# Changes to an antibody Fv against a Saccharopolyspora acyl carrier protein

The binder covers a surface of this Saccharopolyspora acyl carrier protein formed by its N-terminal helix, its C-terminal helix, and the end of a middle helix with the loop that follows. The structures are computed, and every statement about binding rests on a prediction of the interface rather than a measurement.

Target: MTEAIPREIDARLAEFVRSQWRDDSTLVEVGIDSLTAVRIVVGLLPDDDAEIDAARLGGIRTVGQFRQWLRDLLSEQAGVAR

Starting Fv: VH: QVQLQHSGGGLEQPGGSLRISCAASGFTYDNFIDSWVRQAPGKGLQWVSTIFPSDGSTHYADSVRGRFTVSRDTSKNMVYLQMNSLRVEDTALYYCVKQKHYLFFWGQGTLVTVSS VL: DIQMTQSPATLSVSPGETVTLSCRASQSVEEYLAWYRHKAGQAPMILVSGASNRASGAPARFSGSGYGTEFTLTITSLQSEDFAVYYCLQFANDFPTFGQGTKVEVK

This is the structural model for those sequences.
């Protein structure tokens, strides 16, 4: 049984990435630039306070790293505002 | 702010049918996992049904499978629970719940009473 | 279905005490675990999600920990509104399940 949260994140990615991808696929290879990455994130957040600092994407090269970064970001959204 | 408004609760007889509804607003992207949760008198919380936005797949508690159907109308931002073949033990306060990853948004609940 | 078992079933304590509630899953749910406080007549209030992330609006006295199958909720300096029933919820798979609840009542 596929885990629910990862599956929903991947469904969001599939709206922007038309080709099959792997965790080791690069963001460049699949066409995820900084604007696209921000658009992906915005759809995963509540509308009320979706401010994204694109600089936080520095050092992320692969889809696998991006997926993990998203999971960490979304988990933090459940926490107290910092 | 996500807002959830219930409707459609009430009294039914065993064997009857009822549809309860939840109207949603306060969001741009409708990519929520939608669920129904209930609490029978004197009992704990029970997850009743779930519908996923990605593929529309549905899941049900054993006690309601085959009798209840969860559905969505995304054009109207509505979530429904069609309850058929009602039993006395289906009497409960029913909550709609919208989930986005680690976040949960709850309605105020609607009462469904099943009695002769 | 993943079974969630809470302990103790009931906890009798005085205001100002620190308490720890336990939740055990029948199989790993990783960090996909939430804690709720439920007072009669109100929708459940989420306190913690992702096992350890205090939810927005939850008082700072609530903290969660755990991963996999064993989870705890700690309430420091219990307040009057904390006398309620607490539920853990797993949301790892396609069908979330609640524990049976822990009732925290005044001694």
């Amino acid at each position: 049984m596929t885990e629910a949260i990862p599956r929903e994140i991947d469904a969001r990615l599939a709206e922007f990435v038309r080709s099959q991808w792997r965790d080791d696929s690069t963001l460049v290879e699949v066409g995820i630039d900084s604007l696209t990455a921000v658009r992906i994130v915005v759809g995963l957040l509540p509308d009320d306070d979706a401010e994204i600092d694109a600089a936080r994407l520095g050092g992320i090269r692969t889809v696998g790293q991006f997926r993990q970064w998203l999971r960490d970001l979304l988990s933090e959204q459940a926490g107290v505002a910092r | 702010q996500v807002q959830l408004q219930h409707s459609g609760g009430g009294l039914e007889q065993p064997g009857g049918s009822l549809r309860i509804s939840c109207a949603a607003s306060g969001f741009t992207y409708d990519n929520f996992i939608d669920s129904w949760v209930r609490q029978a008198p004197g009992k704990g919380l029970q997850w009743v049904s779930t519908i996923f936005p990605s593929d529309g797949s549905t899941h049900y508690a054993d006690s309601v499978r085959g009798r209840f159907t969860v559905s969505r109308d995304t054009s109207k931002n509505m979530v429904y629970l069609q309850m058929n073949s009602l039993r006395v033990e289906d009497t409960a306060l029913y909550y709609c719940v919208k989930q986005k990853h680690y976040l949960f948004f709850w309605g105020q609940g609607t009462l469904v009473t099943v009695s002769s | 279905d993943i079974q969630m078992t809470q302990s103790p079933a009931t906890l009798s304590v005085s205001p100002g005490e620190t308490v720890t509630l336990s939740c055990r899953a029948s199989q790993s749910v990783e960090e996909y675990l939430a804690w709720y406080r439920h007072k009669a007549g109100q929708a459940p209030m989420i306190l913690v999600s992702g096992a350890s992330n205090r939810a927005s609006g939850a008082p700072a006295r609530f903290s969660g920990s755990g991963y996999g199958t064993e989870f705890t909720l700690t309430i420091t300096s219990l307040q009057s509104e904390d006398f309620a029933v607490y539920y853990c919820l797993q949301f790892a798979n396609d069908f979330p399940t609640f524990g049976q609840g822990t009732k925290v009542e005044v001694k």

Numbering is sequential along each chain rather than by an antibody scheme. The starting Fv is the first lead.

## Design 1: heavy Y102->M + light E31->Q

Predicted affinity falls sharply, and the starting Fv stays the current lead. Heavy Y102 in CDR-H3 lies against target L74 and S75, while light E31 in CDR-L1 forms a salt bridge with target R71. The variant has no reliable pose; losing the ring, the charge or both may be responsible.

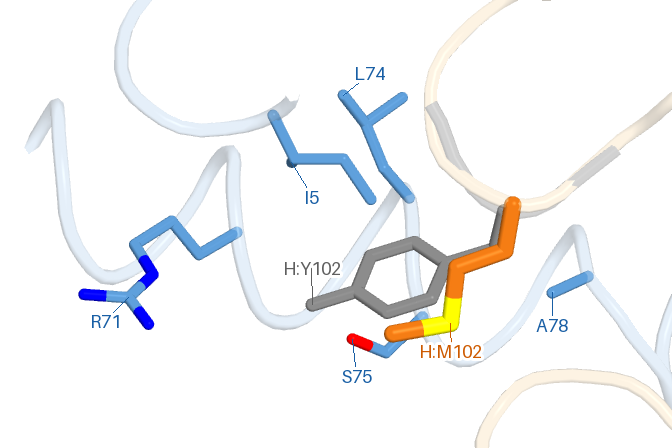
Heavy Y102->M near target L74 and S75, with the old side chain gray, the new one orange and target residues blue. These views use one predicted model apiece and draw its polar contacts as dashes; the description keeps to bonds found in a majority of the models.

## Design 2: heavy K100->R + light A92->F

This pair brings a large fall in predicted affinity and is dropped. In the current lead, heavy K100 rests on target L44, and light A92 in CDR-L3 makes a backbone hydrogen bond with target A4. Phenylalanine might crowd that close approach, but the variant cannot be placed with confidence.

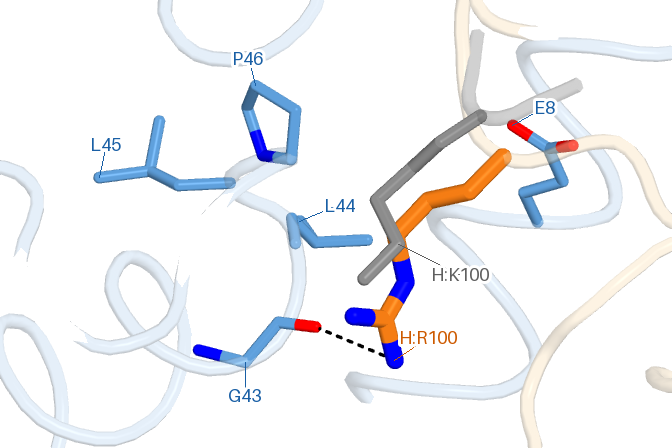
Heavy K100->R near target G43, L44 and P46.

## Design 3: heavy I33->N + heavy F52->R + heavy S57->D + heavy H101->F

Predicted affinity falls steeply, so nothing is kept. In the current lead, heavy I33 contacts target E8, heavy F52 covers target A4, R7 and E8, and heavy S57 grazes target R7. Heavy H101 meets target I5 and L74 and hydrogen-bonds to the target L44 backbone. With no dependable pose, the four effects cannot be separated.

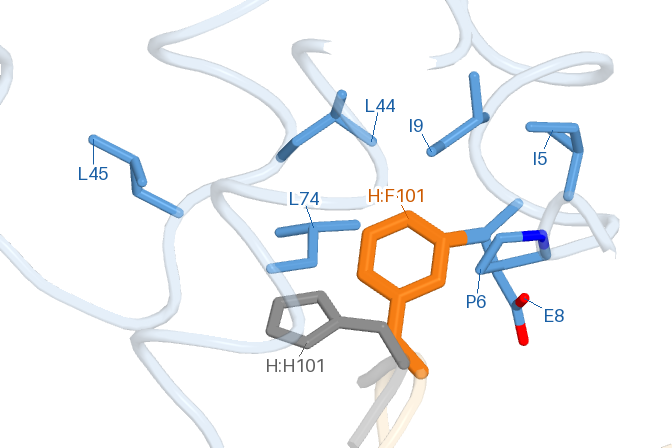
Heavy H101->F among target I5, I9, L44 and L74.

## Design 4: light S49->I + light A92->L

The current lead stands, as predicted affinity falls a long way. Light S49, in the framework, only brushes target A78, whereas light A92 is held against the target A4 backbone. Both replacements add bulk that may not fit, though no trustworthy pose shows a clash.

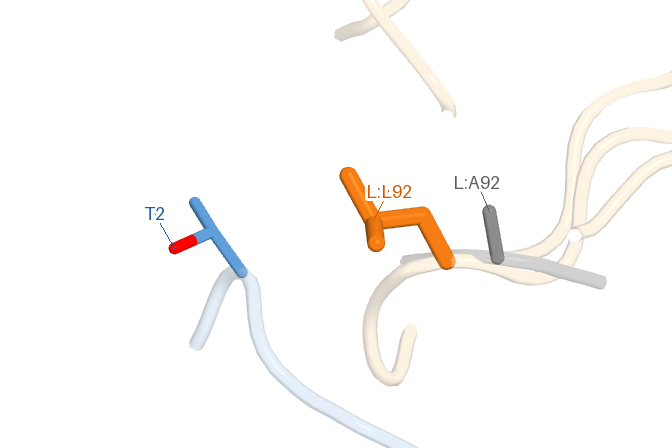
Light A92->L beside target T2.

## Design 5: heavy Y29->R + heavy H101->F

Predicted affinity rises, and this design becomes the current lead. Heavy F101 gives up histidine's hydrogen bond but contacts target E8, I9 and L44 as well as I5 and L74, a largely aliphatic patch that plausibly suits a nonpolar ring. In CDR-H1, heavy R29 keeps tyrosine's contact with target G43, loses V42 and sits near the like charge of target R12. Phenylalanine looks the likelier contributor, although it is not isolated and also appears in design 3.

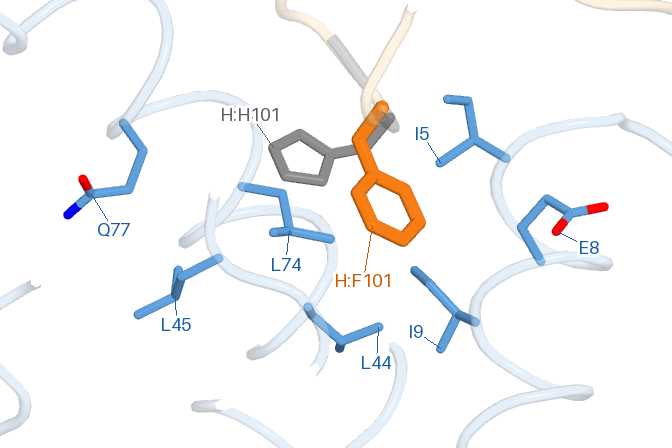
Heavy H101->F with target I5, E8, I9, L44 and L74.

## Design 6: heavy R29->F + heavy L103->I

Both changes enter the current lead, since predicted affinity rises. Heavy F29 leaves target G43 for P46 and removes the positive charge near target R12. Heavy I103 retains leucine's contacts with target P46 and A78 and adds Q77. Nearby, heavy Y102 reaches target I5 and light Y32 reaches target P6, which may help offset hydrogen bonds lost by heavy T28 and N31.

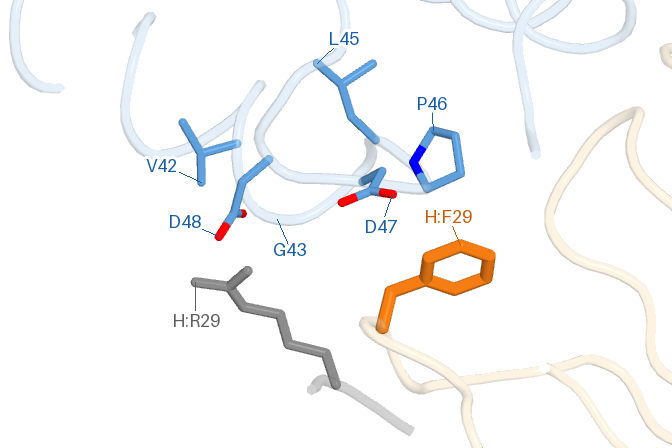
Heavy R29->F near target G43, P46 and D47.

## Design 7: heavy F29->G + light N53->K

Predicted affinity holds about level, and design 6 remains the current lead. Glycine gives up the contact between heavy F29 and target P46. In CDR-L2, light K53 trades asparagine's hydrogen bonds to target S75 for a salt bridge with target E76. Gains and losses may cancel, or neither position may matter much here.

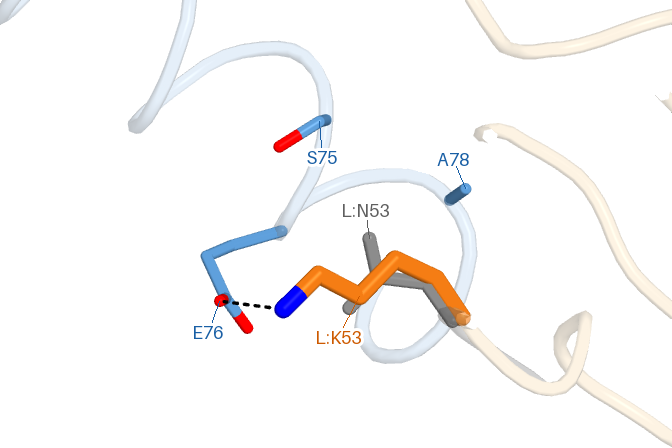
Light N53->K beside target S75 and E76.

## Design 8: heavy K100->W + heavy Y102->N + heavy I103->V + light N93->K

A steep fall in predicted affinity rules this set out. In the current lead, heavy K100 and light N93 make only glancing contacts, but heavy Y102 covers target I5, L74 and S75, and heavy I103 covers target P46, Q77 and A78. Shrinking both could weaken CDR-H3 packing, though the variant has no reliable pose.

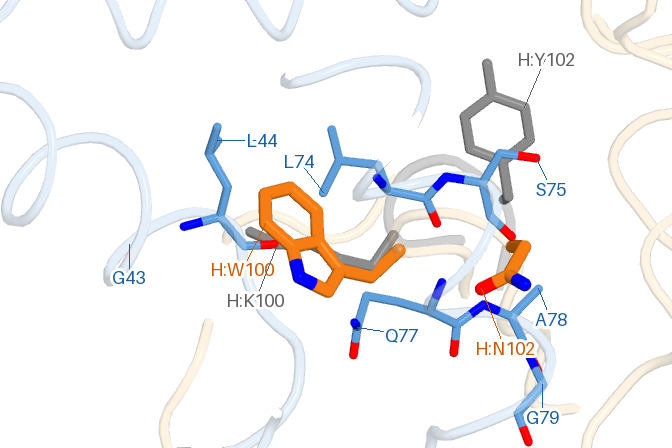
Heavy K100->W + heavy Y102->N laid onto the earlier design's pose, near target L44, L74 and S75.

## Design 9: heavy F29->L + light G50->M

Predicted affinity falls markedly, and the pair is discarded. Heavy L29 loses the packing on target P46 and just skims V42, G43 and L45. Light M50, like the glycine, scarcely reaches target S75. Light S56 loses its backbone hydrogen bond to target A78, while heavy K100 gains contacts with target G43, L44 and L45. These shifts do not readily explain so large a fall.

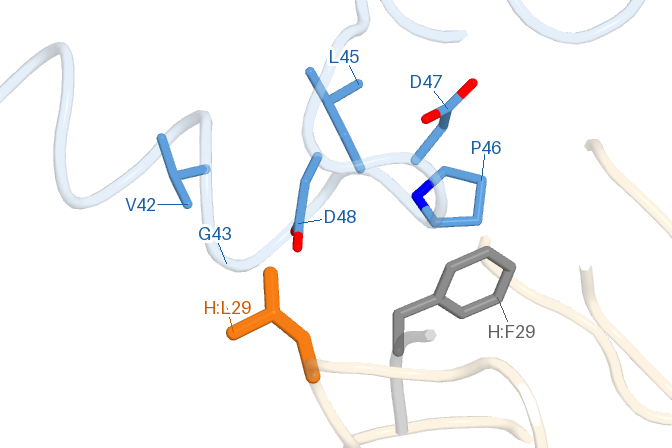
Heavy F29->L near target V42, G43, L45 and P46.

## Design 10: heavy F29->I + heavy F52->Y + light Y32->D + light F91->Y

Here predicted affinity falls heavily, leaving the current lead in place. Its heavy F29, heavy F52 and light F91 touch target P46, A4 and I5 respectively. Light Y32 lies across target I5, P6 and R71 and hydrogen-bonds to R71. Aspartate could complement that arginine but cannot replace the ring's packing, one possible cause in a variant with no convincing pose.

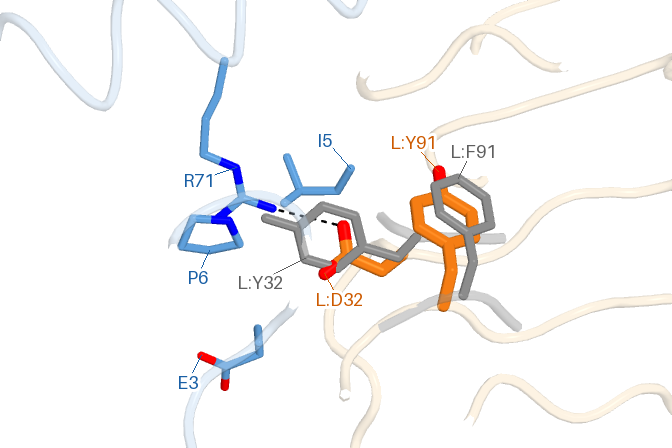
Light Y32->D + light F91->Y near target I5, P6 and R71.

## Design 11: heavy S54->N + heavy F101->W + heavy Y102->G + light A92->S

These changes are not kept, as predicted affinity falls far. They alter heavy S54, which hydrogen-bonds to target E8, light A92 beside target A4, and both CDR-H3 rings bordering target I5 and L74. Tryptophan may overfill one site while glycine empties the next, but the model yields no secure pose.

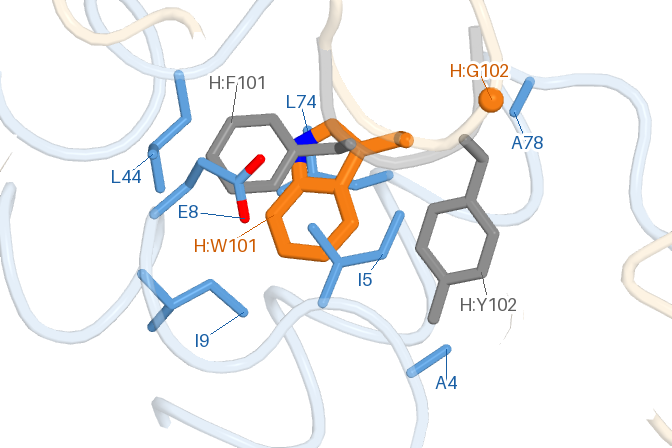
Heavy F101->W + heavy Y102->G near target I5, L44 and L74.

## Design 12: heavy F29->L + heavy Y102->R + light N53->T + light A92->F

Predicted affinity falls well below that of the current lead, which is retained. The original residues meet target P46 (heavy F29), S75 (light N53), A4 (light A92), and I5, L74 and S75 (heavy Y102). Arginine seems a poor match for that last, mostly nonpolar site, though the pose is too uncertain to assign a cause.

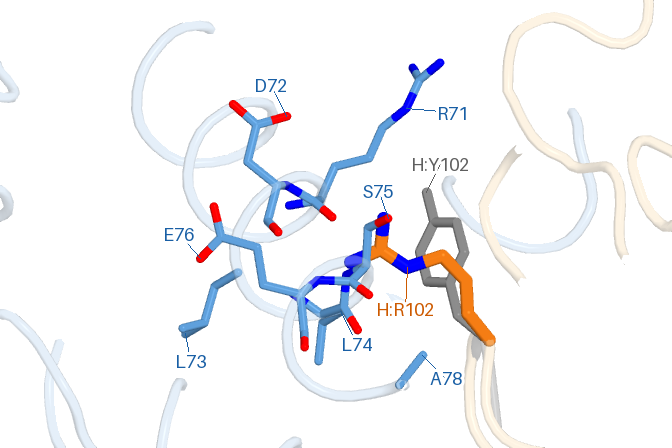
Heavy Y102->R laid onto the earlier design's pose, near target R71, L74 and S75.

## Design 13: heavy F52->T + light S49->T

The fall in predicted affinity is large, and design 6 stays the current lead. Heavy F52 in CDR-H2 sits on target A4, and light S49 lightly touches target A78. Threonine may be too short to replace the ring, or too branched to replace the serine; no reliable pose distinguishes these possibilities.

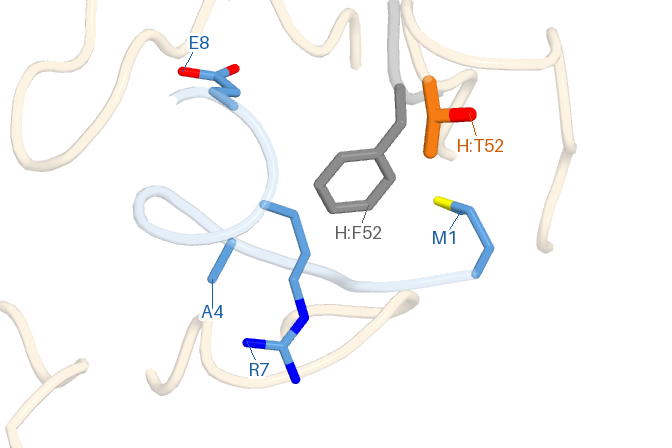
Heavy F52->T near target A4, R7 and E8.

## Design 14: heavy T28->I + heavy F29->R + heavy K100->R + light Y32->F

Predicted affinity rises, making this the current lead. Heavy R29 replaces packing on target P46 with hydrogen bonds to the target backbone at V42, L45 and P46 and a salt bridge to target D47. Heavy R100, where lysine had little contact, rests on target P46 and also pairs with D47. Heavy I28 turns threonine's faint contact into packing and a backbone hydrogen bond with target D47. Light F32 keeps its packing without the hydrogen bond to target R71.

The network around target D47 probably explains the gain, but no change is isolated. Context seems to matter: heavy R29 lacks these bonds in design 5, and heavy R100 also appears in design 2.

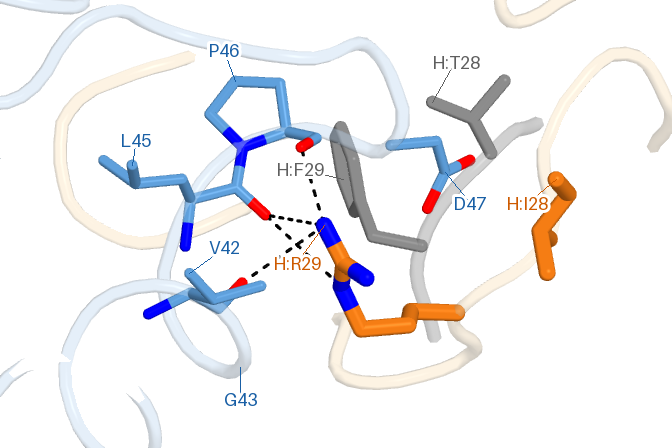
Heavy F29->R + heavy T28->I beside target V42, L45, P46 and D47.

## Design 15: heavy R29->L + heavy F52->I + heavy F101->L + heavy Y102->R

Predicted affinity falls sharply, and the current lead is unchanged. Leucine cannot make the side-chain bonds of heavy R29 to the target loop. The other changes remove rings that cover target A4, R7 and E8 (heavy F52) and surround target I5 and L74 (heavy F101 and Y102). Any of these losses could contribute, and no dependable pose emerges.

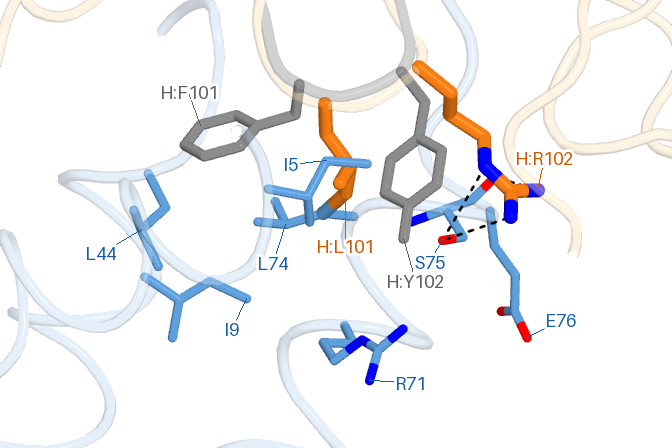
Heavy F101->L + heavy Y102->R near target I5, L44 and L74.

## What the target wants from a binder

Design 14 is the best overall, with a confidently modelled interface and predicted affinity far above the start. It carries heavy T28->I + heavy Y29->R + heavy K100->R + heavy H101->F + heavy L103->I + light Y32->F.

Final Fv: VH: QVQLQHSGGGLEQPGGSLRISCAASGFIRDNFIDSWVRQAPGKGLQWVSTIFPSDGSTHYADSVRGRFTVSRDTSKNMVYLQMNSLRVEDTALYYCVKQRFYIFFWGQGTLVTVSS VL: DIQMTQSPATLSVSPGETVTLSCRASQSVEEFLAWYRHKAGQAPMILVSGASNRASGAPARFSGSGYGTEFTLTITSLQSEDFAVYYCLQFANDFPTFGQGTKVEVK

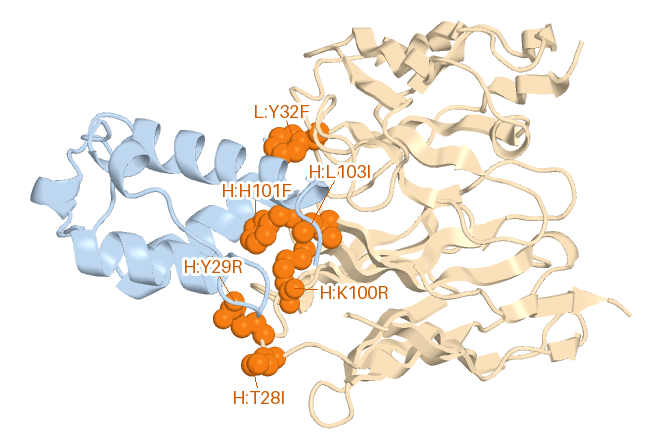
The final complex, with the target pale blue, the binder pale orange and side chains that differ from the start as orange spheres.

The predictions favor an aromatic core around target I5, L44 and L74, supplied by heavy F101 and Y102 and light F32 and F91. Heavy F52 covers the N-terminal helix, and heavy I103 adds aliphatic packing on target Q77 and A78. At the edges, the preferred arrangement has arginines at heavy 29 and 100 facing target D47, light E30 and E31 facing target R71, light D94 facing target R7, and heavy S54 hydrogen-bonding to target E8.

The predictions disfavor replacing heavy F52 or Y102, or enlarging light A92 beside the target backbone. Every design that does so falls sharply in predicted affinity, although each also carries other changes, so these cautions remain inferences.